# Side-chain swaps in a nanobody against the BRX1 Brix domain

The target is the Brix domain of ribosome biogenesis protein BRX1 homolog from Drosophila melanogaster.

Target sequence: QRVLVFSARGISHRDRHLMKDIKTLMPHHRPESKMERSKTLSVVNEMCEMKHCNKAMLFEGRRKRDLYMWISNTSGSTGPSAKFLIENIHTMAELKMTGNCLRGSRPLLSFDSKFDELPHLKLLKELFVQTYSVPNHHPKSQPFVDHVFTFTYLDKRIWFRNFQILSEDGGLSEVGPRYVMNPVKIFDGSFT

Its site is largely a strand surface bearing hydrophobic Leu108, Val148, Leu154, Phe163 and Ile165, along with Arg161. A loop containing Asp169 and Gly170 leads into the strand from Gly171 to Glu174.

Starting nanobody: QLQLVESGGGLVQAGGSLRLSCTASGFTLAMGWFRQGPGKEREFVASIIVVIDKTYYADSVKGRFTISRDNAKNTLYLQMNSLKSEDTAVYYCAAVHFTTRNSASDLDSYDYWGKGTRVTVSS

In silico complex, binder last:
Amino acid sequence: QRVLVFSARGISHRDRHLMKDIKTLMPHHRPESKMERSKTLSVVNEMCEMKHCNKAMLFEGRRKRDLYMWISNTSGSTGPSAKFLIENIHTMAELKMTGNCLRGSRPLLSFDSKFDELPHLKLLKELFVQTYSVPNHHPKSQPFVDHVFTFTYLDKRIWFRNFQILSEDGGLSEVGPRYVMNPVKIFDGSFT
Amino acid sequence: QLQLVESGGGLVQAGGSLRLSCTASGFTLAMGWFRQGPGKEREFVASIIVVIDKTYYADSVKGRFTISRDNAKNTLYLQMNSLKSEDTAVYYCAAVHFTTRNSASDLDSYDYWGKGTRVTVSS
Repeated sequence: QRVLVFSARGISHRDRHLMKDIKTLMPHHRPESKMERSKTLSVVNEMCEMKHCNKAMLFEGRRKRDLYMWISNTSGSTGPSAKFLIENIHTMAELKMTGNCLRGSRPLLSFDSKFDELPHLKLLKELFVQTYSVPNHHPKSQPFVDHVFTFTYLDKRIWFRNFQILSEDGGLSEVGPRYVMNPVKIFDGSFT
Repeated sequence: QLQLVESGGGLVQAGGSLRLSCTASGFTLAMGWFRQGPGKEREFVASIIVVIDKTYYADSVKGRFTISRDNAKNTLYLQMNSLKSEDTAVYYCAAVHFTTRNSASDLDSYDYWGKGTRVTVSS
């Protein structure tokens, strides 16, 4: 249960910082060197096989302005996969005013009720759970939960936020990153 | 603008029960019930941190009141059993929507409030 997390060449420094933040949240990730822009996306399936990953998260930039993120179930190239335009990035550094997550801890995942209602969101929820959840027996995971990833559906976009769970009084403190996933396309296959 | 609409208040005899409802118009990180009795300040009753599904109760209501939530309807409930005259108050629904920090029981953490529903417990 590993996720290959990497980028194509040409993402901005801020985009790279978001990717680093996401990697920090995912102890089950595997990194990879930047993919050459000339390669077809289907090569990611081969990279996942070589790296023993069954999921991929790929960041690619367009014209130094737009950041796209792909999430795919690459196991046997079966899919599904989804492409998102990433908007409104706030890195952990930009949000740092309170709290921290323990490194390697497992998150709770919380989904807006729309993820149980709309067909495309039901599919995305399964993909997000498989991608963002830390496996229970992962060697780097902690035995307790100290943060929650929230996936909120608003204005046809999916808002990702990450909160530290404050222990004794049950409060929440946002630690980031924060970003908005605008669904561009969902594919039946892995990158196809 | 998140909106909260309470219902279910009324007059009840001591020892009786009531169920309060509160419907939120959108996503909430947390929801709770607060109450204000005659001549008293608003006080915490019970809350749920929606995104982690954890409940919290004031000591004065523990064992008698139960907070619950229907996630599909964005509706918060407060089941009040074994009511006492001391429970007479206006009950307010409150929610945390988009803050970066909150506490389960701190009144100042809640940024949206309903208009309240009156509960009167007669002896």

Numbering is sequential along each chain, not by an antibody scheme; below, residues are the binder's unless labelled as the target's. All structures and binding outcomes here are computed, not measured. Each candidate makes one swap in the working design, the best sequence so far.

## V51W

With V51W in CDR2, the candidate scores far below the starting design. Val51 rests against target Ser110 and Thr150, whereas the tryptophan variant cannot be placed reliably on the target. The indole is probably too large.

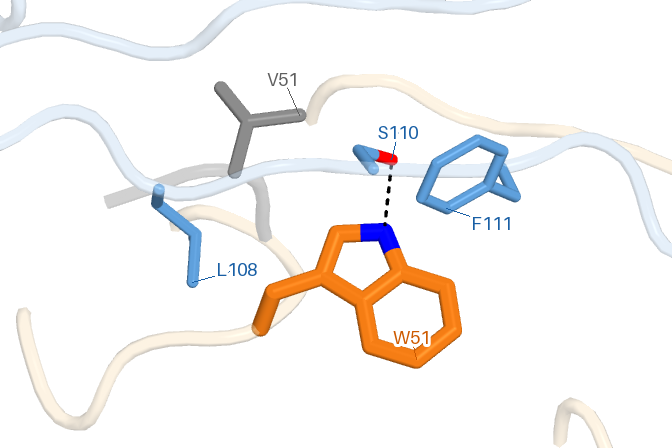
V51W near target Leu108, Ser110 and Phe111, with the old binder overlaid on the new pose (old side chain gray, new orange, target blue). Here and below, any dashes link polar atoms that lie close in one sampled model; some don't hold up in repeat predictions, and the text doesn't count them.

## V51S

V51S is expected to reduce affinity greatly. Serine touches target Val148 but gives up valine's contacts with target Ser110 and Thr150. Together with the tryptophan result, this suggests a need for a compact, nonpolar side chain.

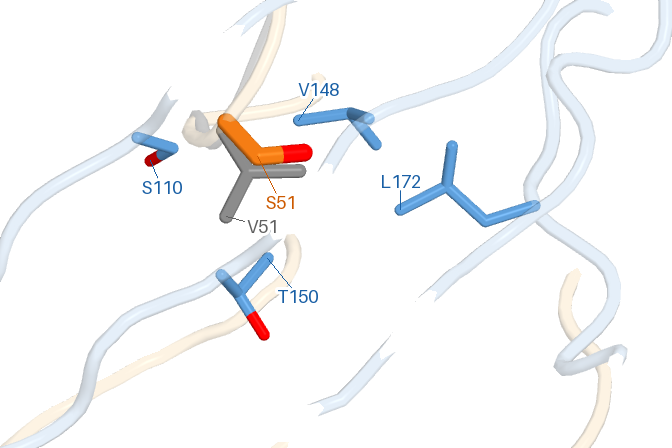
V51S with target Ser110, Val148, Thr150 and Leu172.

## T99R

The CDR3 swap T99R scores slightly above the start and becomes the working design. Both residues hydrogen-bond to target Arg161 through their backbone, and Asn102 loses its packing against target Leu172. The contacts do not explain the gain.

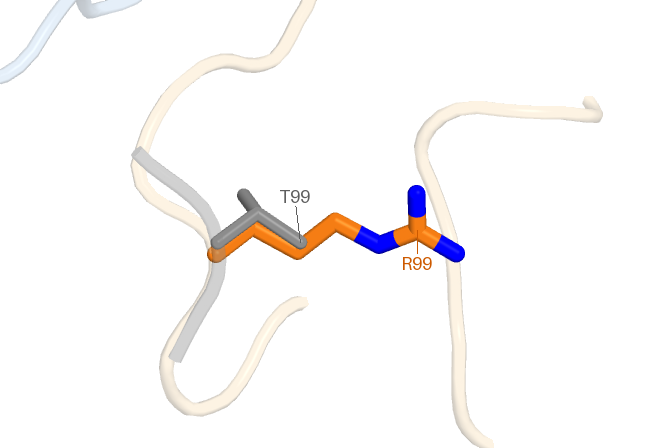
T99R, with no target residue near enough to draw.

## T100L

By the model, T100L makes the nanobody less likely to bind. Thr100 pairs its backbone with that of target Glu174; leucine instead lies against target Gly171. The pose shifts, and hydrogen bonds from Arg99 to target Arg161 and from Asn102 to target Leu172 disappear, suggesting that CDR3 is pulled out of register.

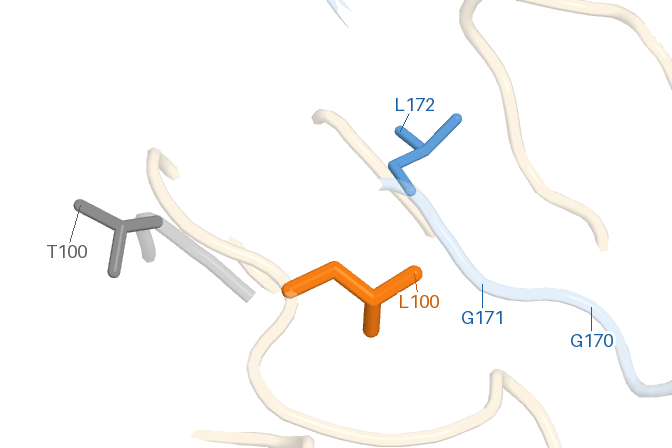
T100L near target Gly170, Gly171 and Leu172, with the old binder overlaid on the new pose.

## S105R

S105R, further along CDR3, is expected to enhance affinity slightly and is carried forward. Serine has no consistent partner, while arginine just grazes target Asp169. The backbone bond of Ala104 moves from target Asp169 to target Gly170. Charge attraction or this adjustment may help.

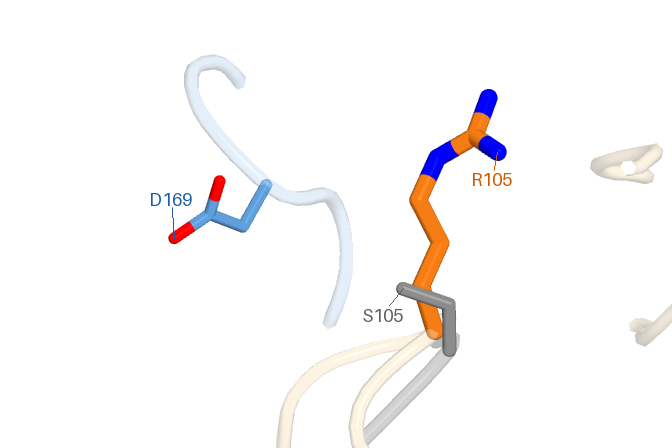
S105R beside target Asp169.

## R101Q

The R101Q candidate scores level with the working design, so Arg101 stays. Either residue packs against and hydrogen-bonds to target Ser173, so this contact apparently needs no charge. A new salt bridge from Arg105 to target Asp169 brings no net gain.

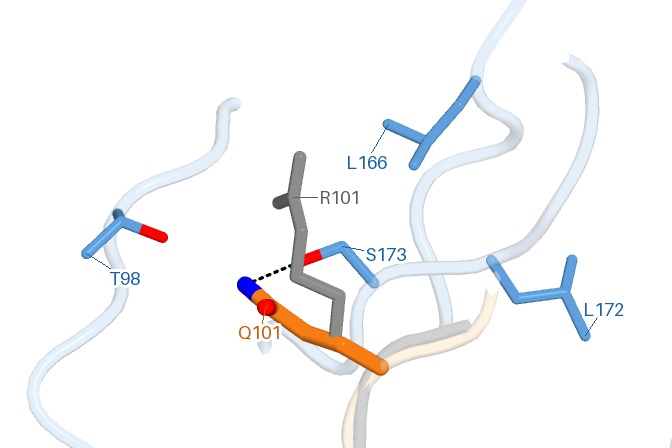
R101Q with target Thr98, Leu166, Leu172 and Ser173.

## F98Q

F98Q, early in CDR3, leaves predicted affinity about unchanged and is not kept. The ring's packing against target Leu154 and Arg161 gives way to a backbone hydrogen bond with that arginine. New contacts elsewhere, including Val51 with target Val148, may compensate.

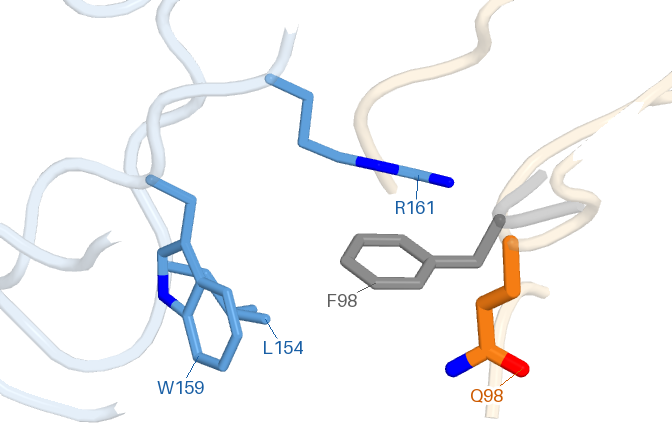
F98Q with target Leu154, Trp159 and Arg161.

## I52Q

With I52Q in CDR2, the nanobody is far less likely to bind, by the model. Isoleucine fits among target Leu108, Val148 and Ile165. Glutamine retains only the last, and Val51 loses target Thr150. A polar amide seems poorly suited to this hydrophobic patch.

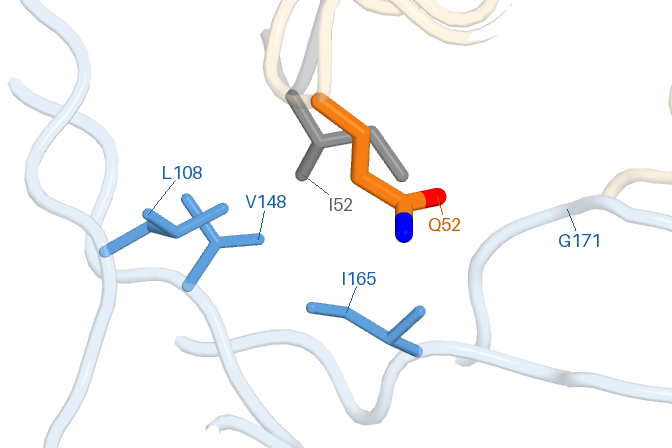
I52Q with target Leu108, Val148, Ile165 and Gly171.

## R105Y

R105Y scores about the same as the working design, which retains arginine. Tyrosine lies more fully against target Asp169, and Arg101 trades its hydrogen bond to target Ser173 for a salt bridge with that aspartate. Positive charge at position 105 therefore appears dispensable.

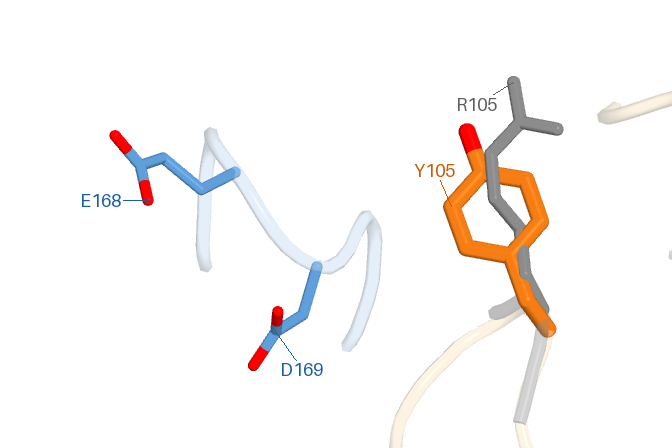
R105Y beside target Glu168 and Asp169.

## L29Y

The CDR1 swap L29Y is expected to reduce affinity sharply. Leucine sits against target Phe163 and Leu172, but with tyrosine no dependable binding arrangement emerges. This nonpolar space may not admit a larger ring tipped with a hydroxyl.

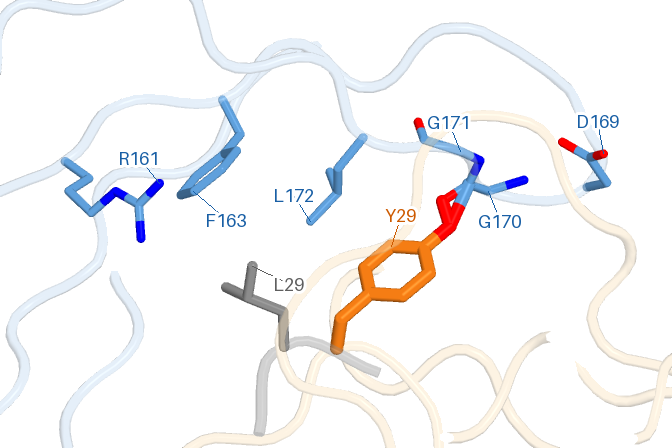
L29Y with target Arg161, Phe163 and Asp169 through Leu172.

## A104Y

A104Y scores below the working design. Tyrosine keeps alanine's backbone bond to target Gly170, but its packing moves from that glycine to target Gly171 and Leu172. Arg99, Thr100 and Arg101 each lose a hydrogen bond to the target, so accommodating the ring probably disturbs CDR3.

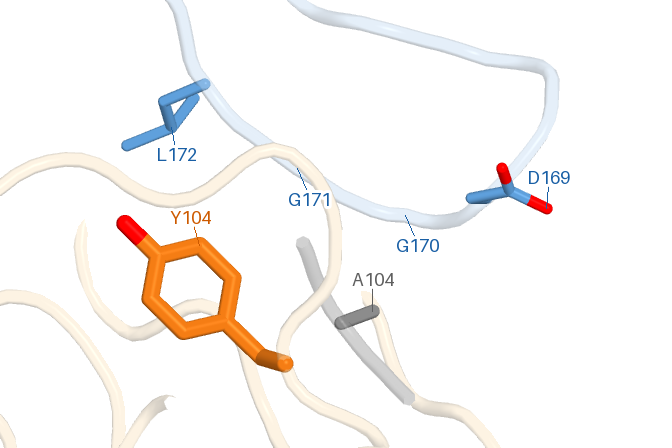
A104Y with target Asp169 through Leu172.

## F98R

By the model, the F98R candidate is far less likely to bind. Arginine bonds to target Arg161 through its backbone but loses the ring's packing. The pose shifts, and Arg99 and Thr100 lose their backbone bonds. Since glutamine is tolerated, repulsion from target Arg161 is a plausible cause.

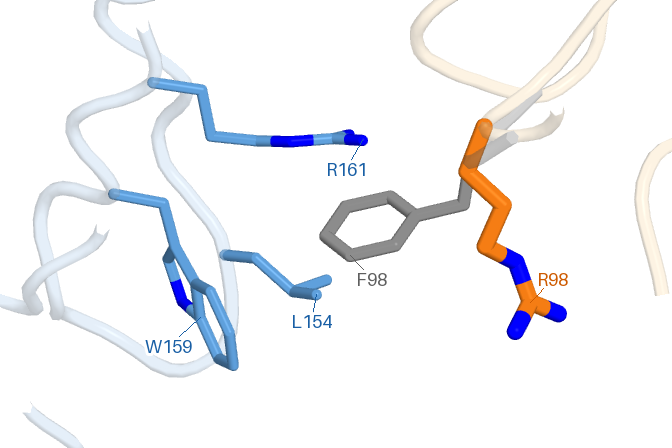
F98R near target Leu154, Trp159 and Arg161.

## F98E

F98E is expected to reduce affinity. Glutamate loses target Leu154 and only brushes target Arg161, forming no salt bridge, while Arg99 loses its bond to that arginine. With both charges disfavored, this position appears to prefer a neutral residue.

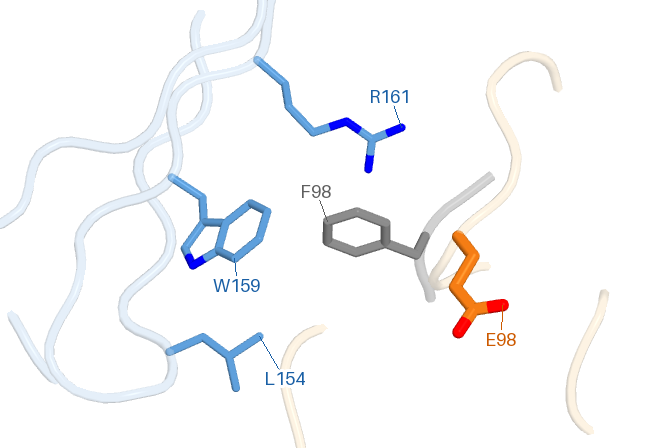
F98E alongside target Leu154, Trp159 and Arg161.

## T100H

The T100H candidate is about as likely to bind as the working design, by the model, and is set aside. Histidine preserves the backbone bond to target Glu174, adds hydrogen bonds to target Glu174 and Arg178, and touches target Met97. Loss of the bond between Ala104 and target Gly170 may offset these additions.

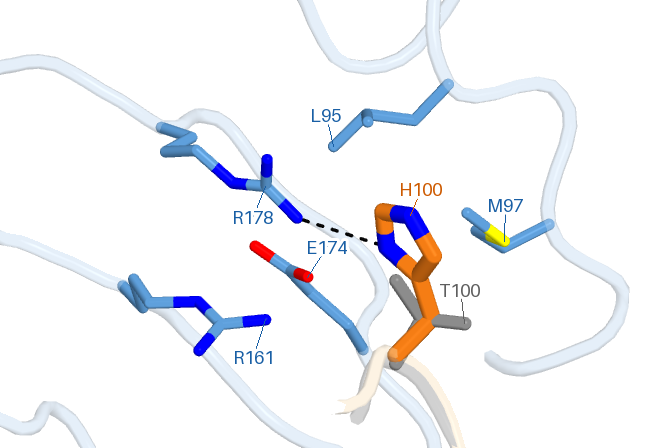
T100H with target Leu95, Met97, Arg161, Glu174 and Arg178.

## I49W

I49W, at the start of CDR2, scores below the working design. Tryptophan meets target Gly171 and Leu172 just as isoleucine does, but Arg99 loses its bond to target Arg161 and Arg101 leaves target Ser173. The added bulk may displace CDR3.

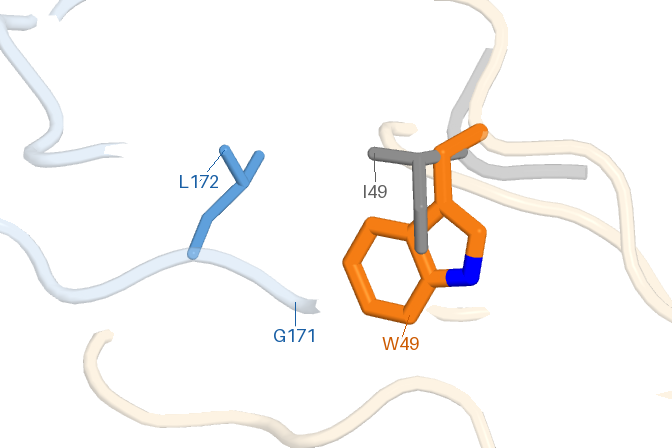
I49W beside target Gly171 and Leu172.

## T100L with Arg105 present

In the design that now carries S105R, T100L is again expected to reduce affinity. Leucine abandons the backbone bond to target Glu174 for contact with target Gly171 and Leu172. Arg99 again loses its bond to target Arg161, consistent with a displaced loop.

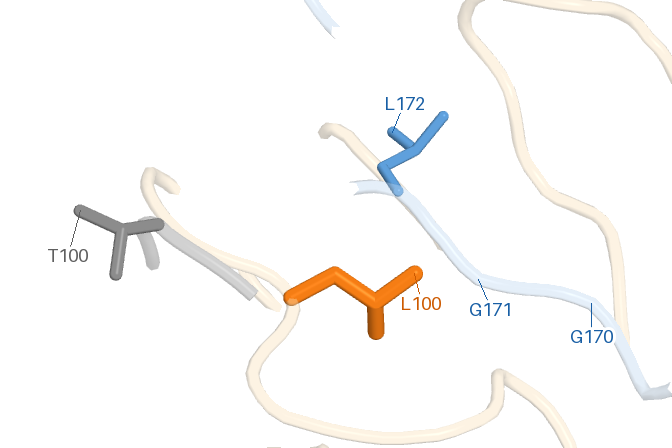
T100L near target Gly170 through Leu172, with the old binder overlaid on the new pose.

## T100Y

T100Y leaves the nanobody less likely to bind, by the model. Tyrosine lies along target Gly170 through Leu172 and hydrogen-bonds to the backbone of target Gly170, but the pairing with target Glu174 is gone. Because histidine is tolerated, that pairing seems more important than size alone.

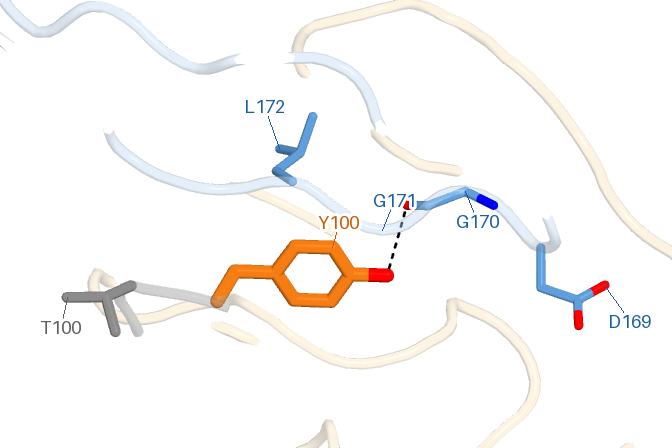
T100Y near target Asp169 through Leu172, with the old binder overlaid on the new pose.

## N102F

The CDR3 swap N102F scores above the working design and is kept. Phenylalanine gives up asparagine's side-chain hydrogen bond to target Leu172 but preserves the backbone pairing and packing there. A nonpolar ring plausibly suits the leucine better. Elsewhere, Val51 gains a backbone hydrogen bond to target Ser110, while Leu29 loses contact with target Leu172.

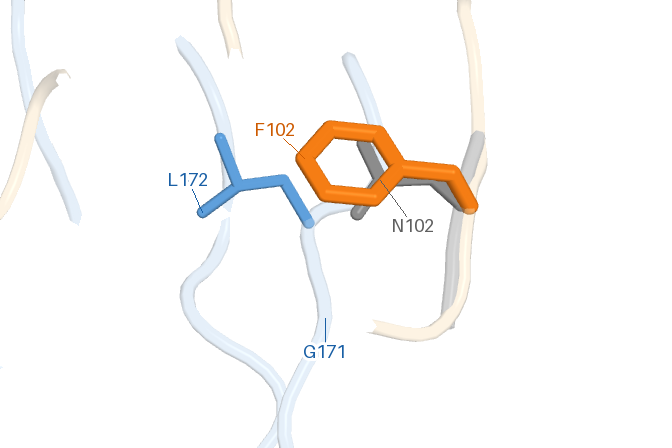
N102F beside target Gly171 and Leu172.

## T99R, S105R and N102F together

The best design carries these three swaps. It scores far above the start, and its interface is predicted with confidence.

Final nanobody: QLQLVESGGGLVQAGGSLRLSCTASGFTLAMGWFRQGPGKEREFVASIIVVIDKTYYADSVKGRFTISRDNAKNTLYLQMNSLKSEDTAVYYCAAVHFRTRFSARDLDSYDYWGKGTRVTVSS

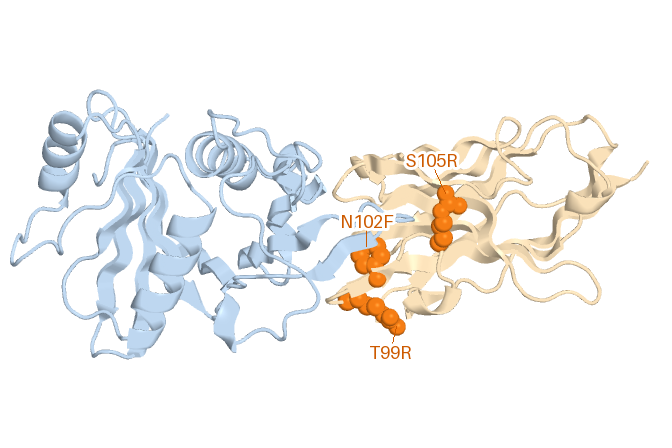
The final complex, with the target pale blue, the binder pale orange and the swapped side chains as orange spheres.

The predictions favor modestly sized aliphatic residues on the target's strand surface: Leu29 against target Phe163, Ile49 against target Leu172, Val51 against target Ser110 and Thr150, and Ile52 among target Leu108, Val148 and Ile165. In CDR3, they favor backbone bonds from positions 99, 100, 102 and 104 to target Arg161, Glu174, Leu172 and Gly170, respectively.

Along that loop, the preferred side chains are phenylalanine or glutamine at 98, threonine or histidine at 100, arginine or glutamine at 101, phenylalanine at 102 and a small alanine at 104. Arginine offers a slight predicted benefit at 99 and 105, with tyrosine doing about as well at 105. The predictions disfavor large aromatics at 29, 49, 51 and 104, polar residues at 51 and 52, either charge at 98, and leucine or tyrosine at 100.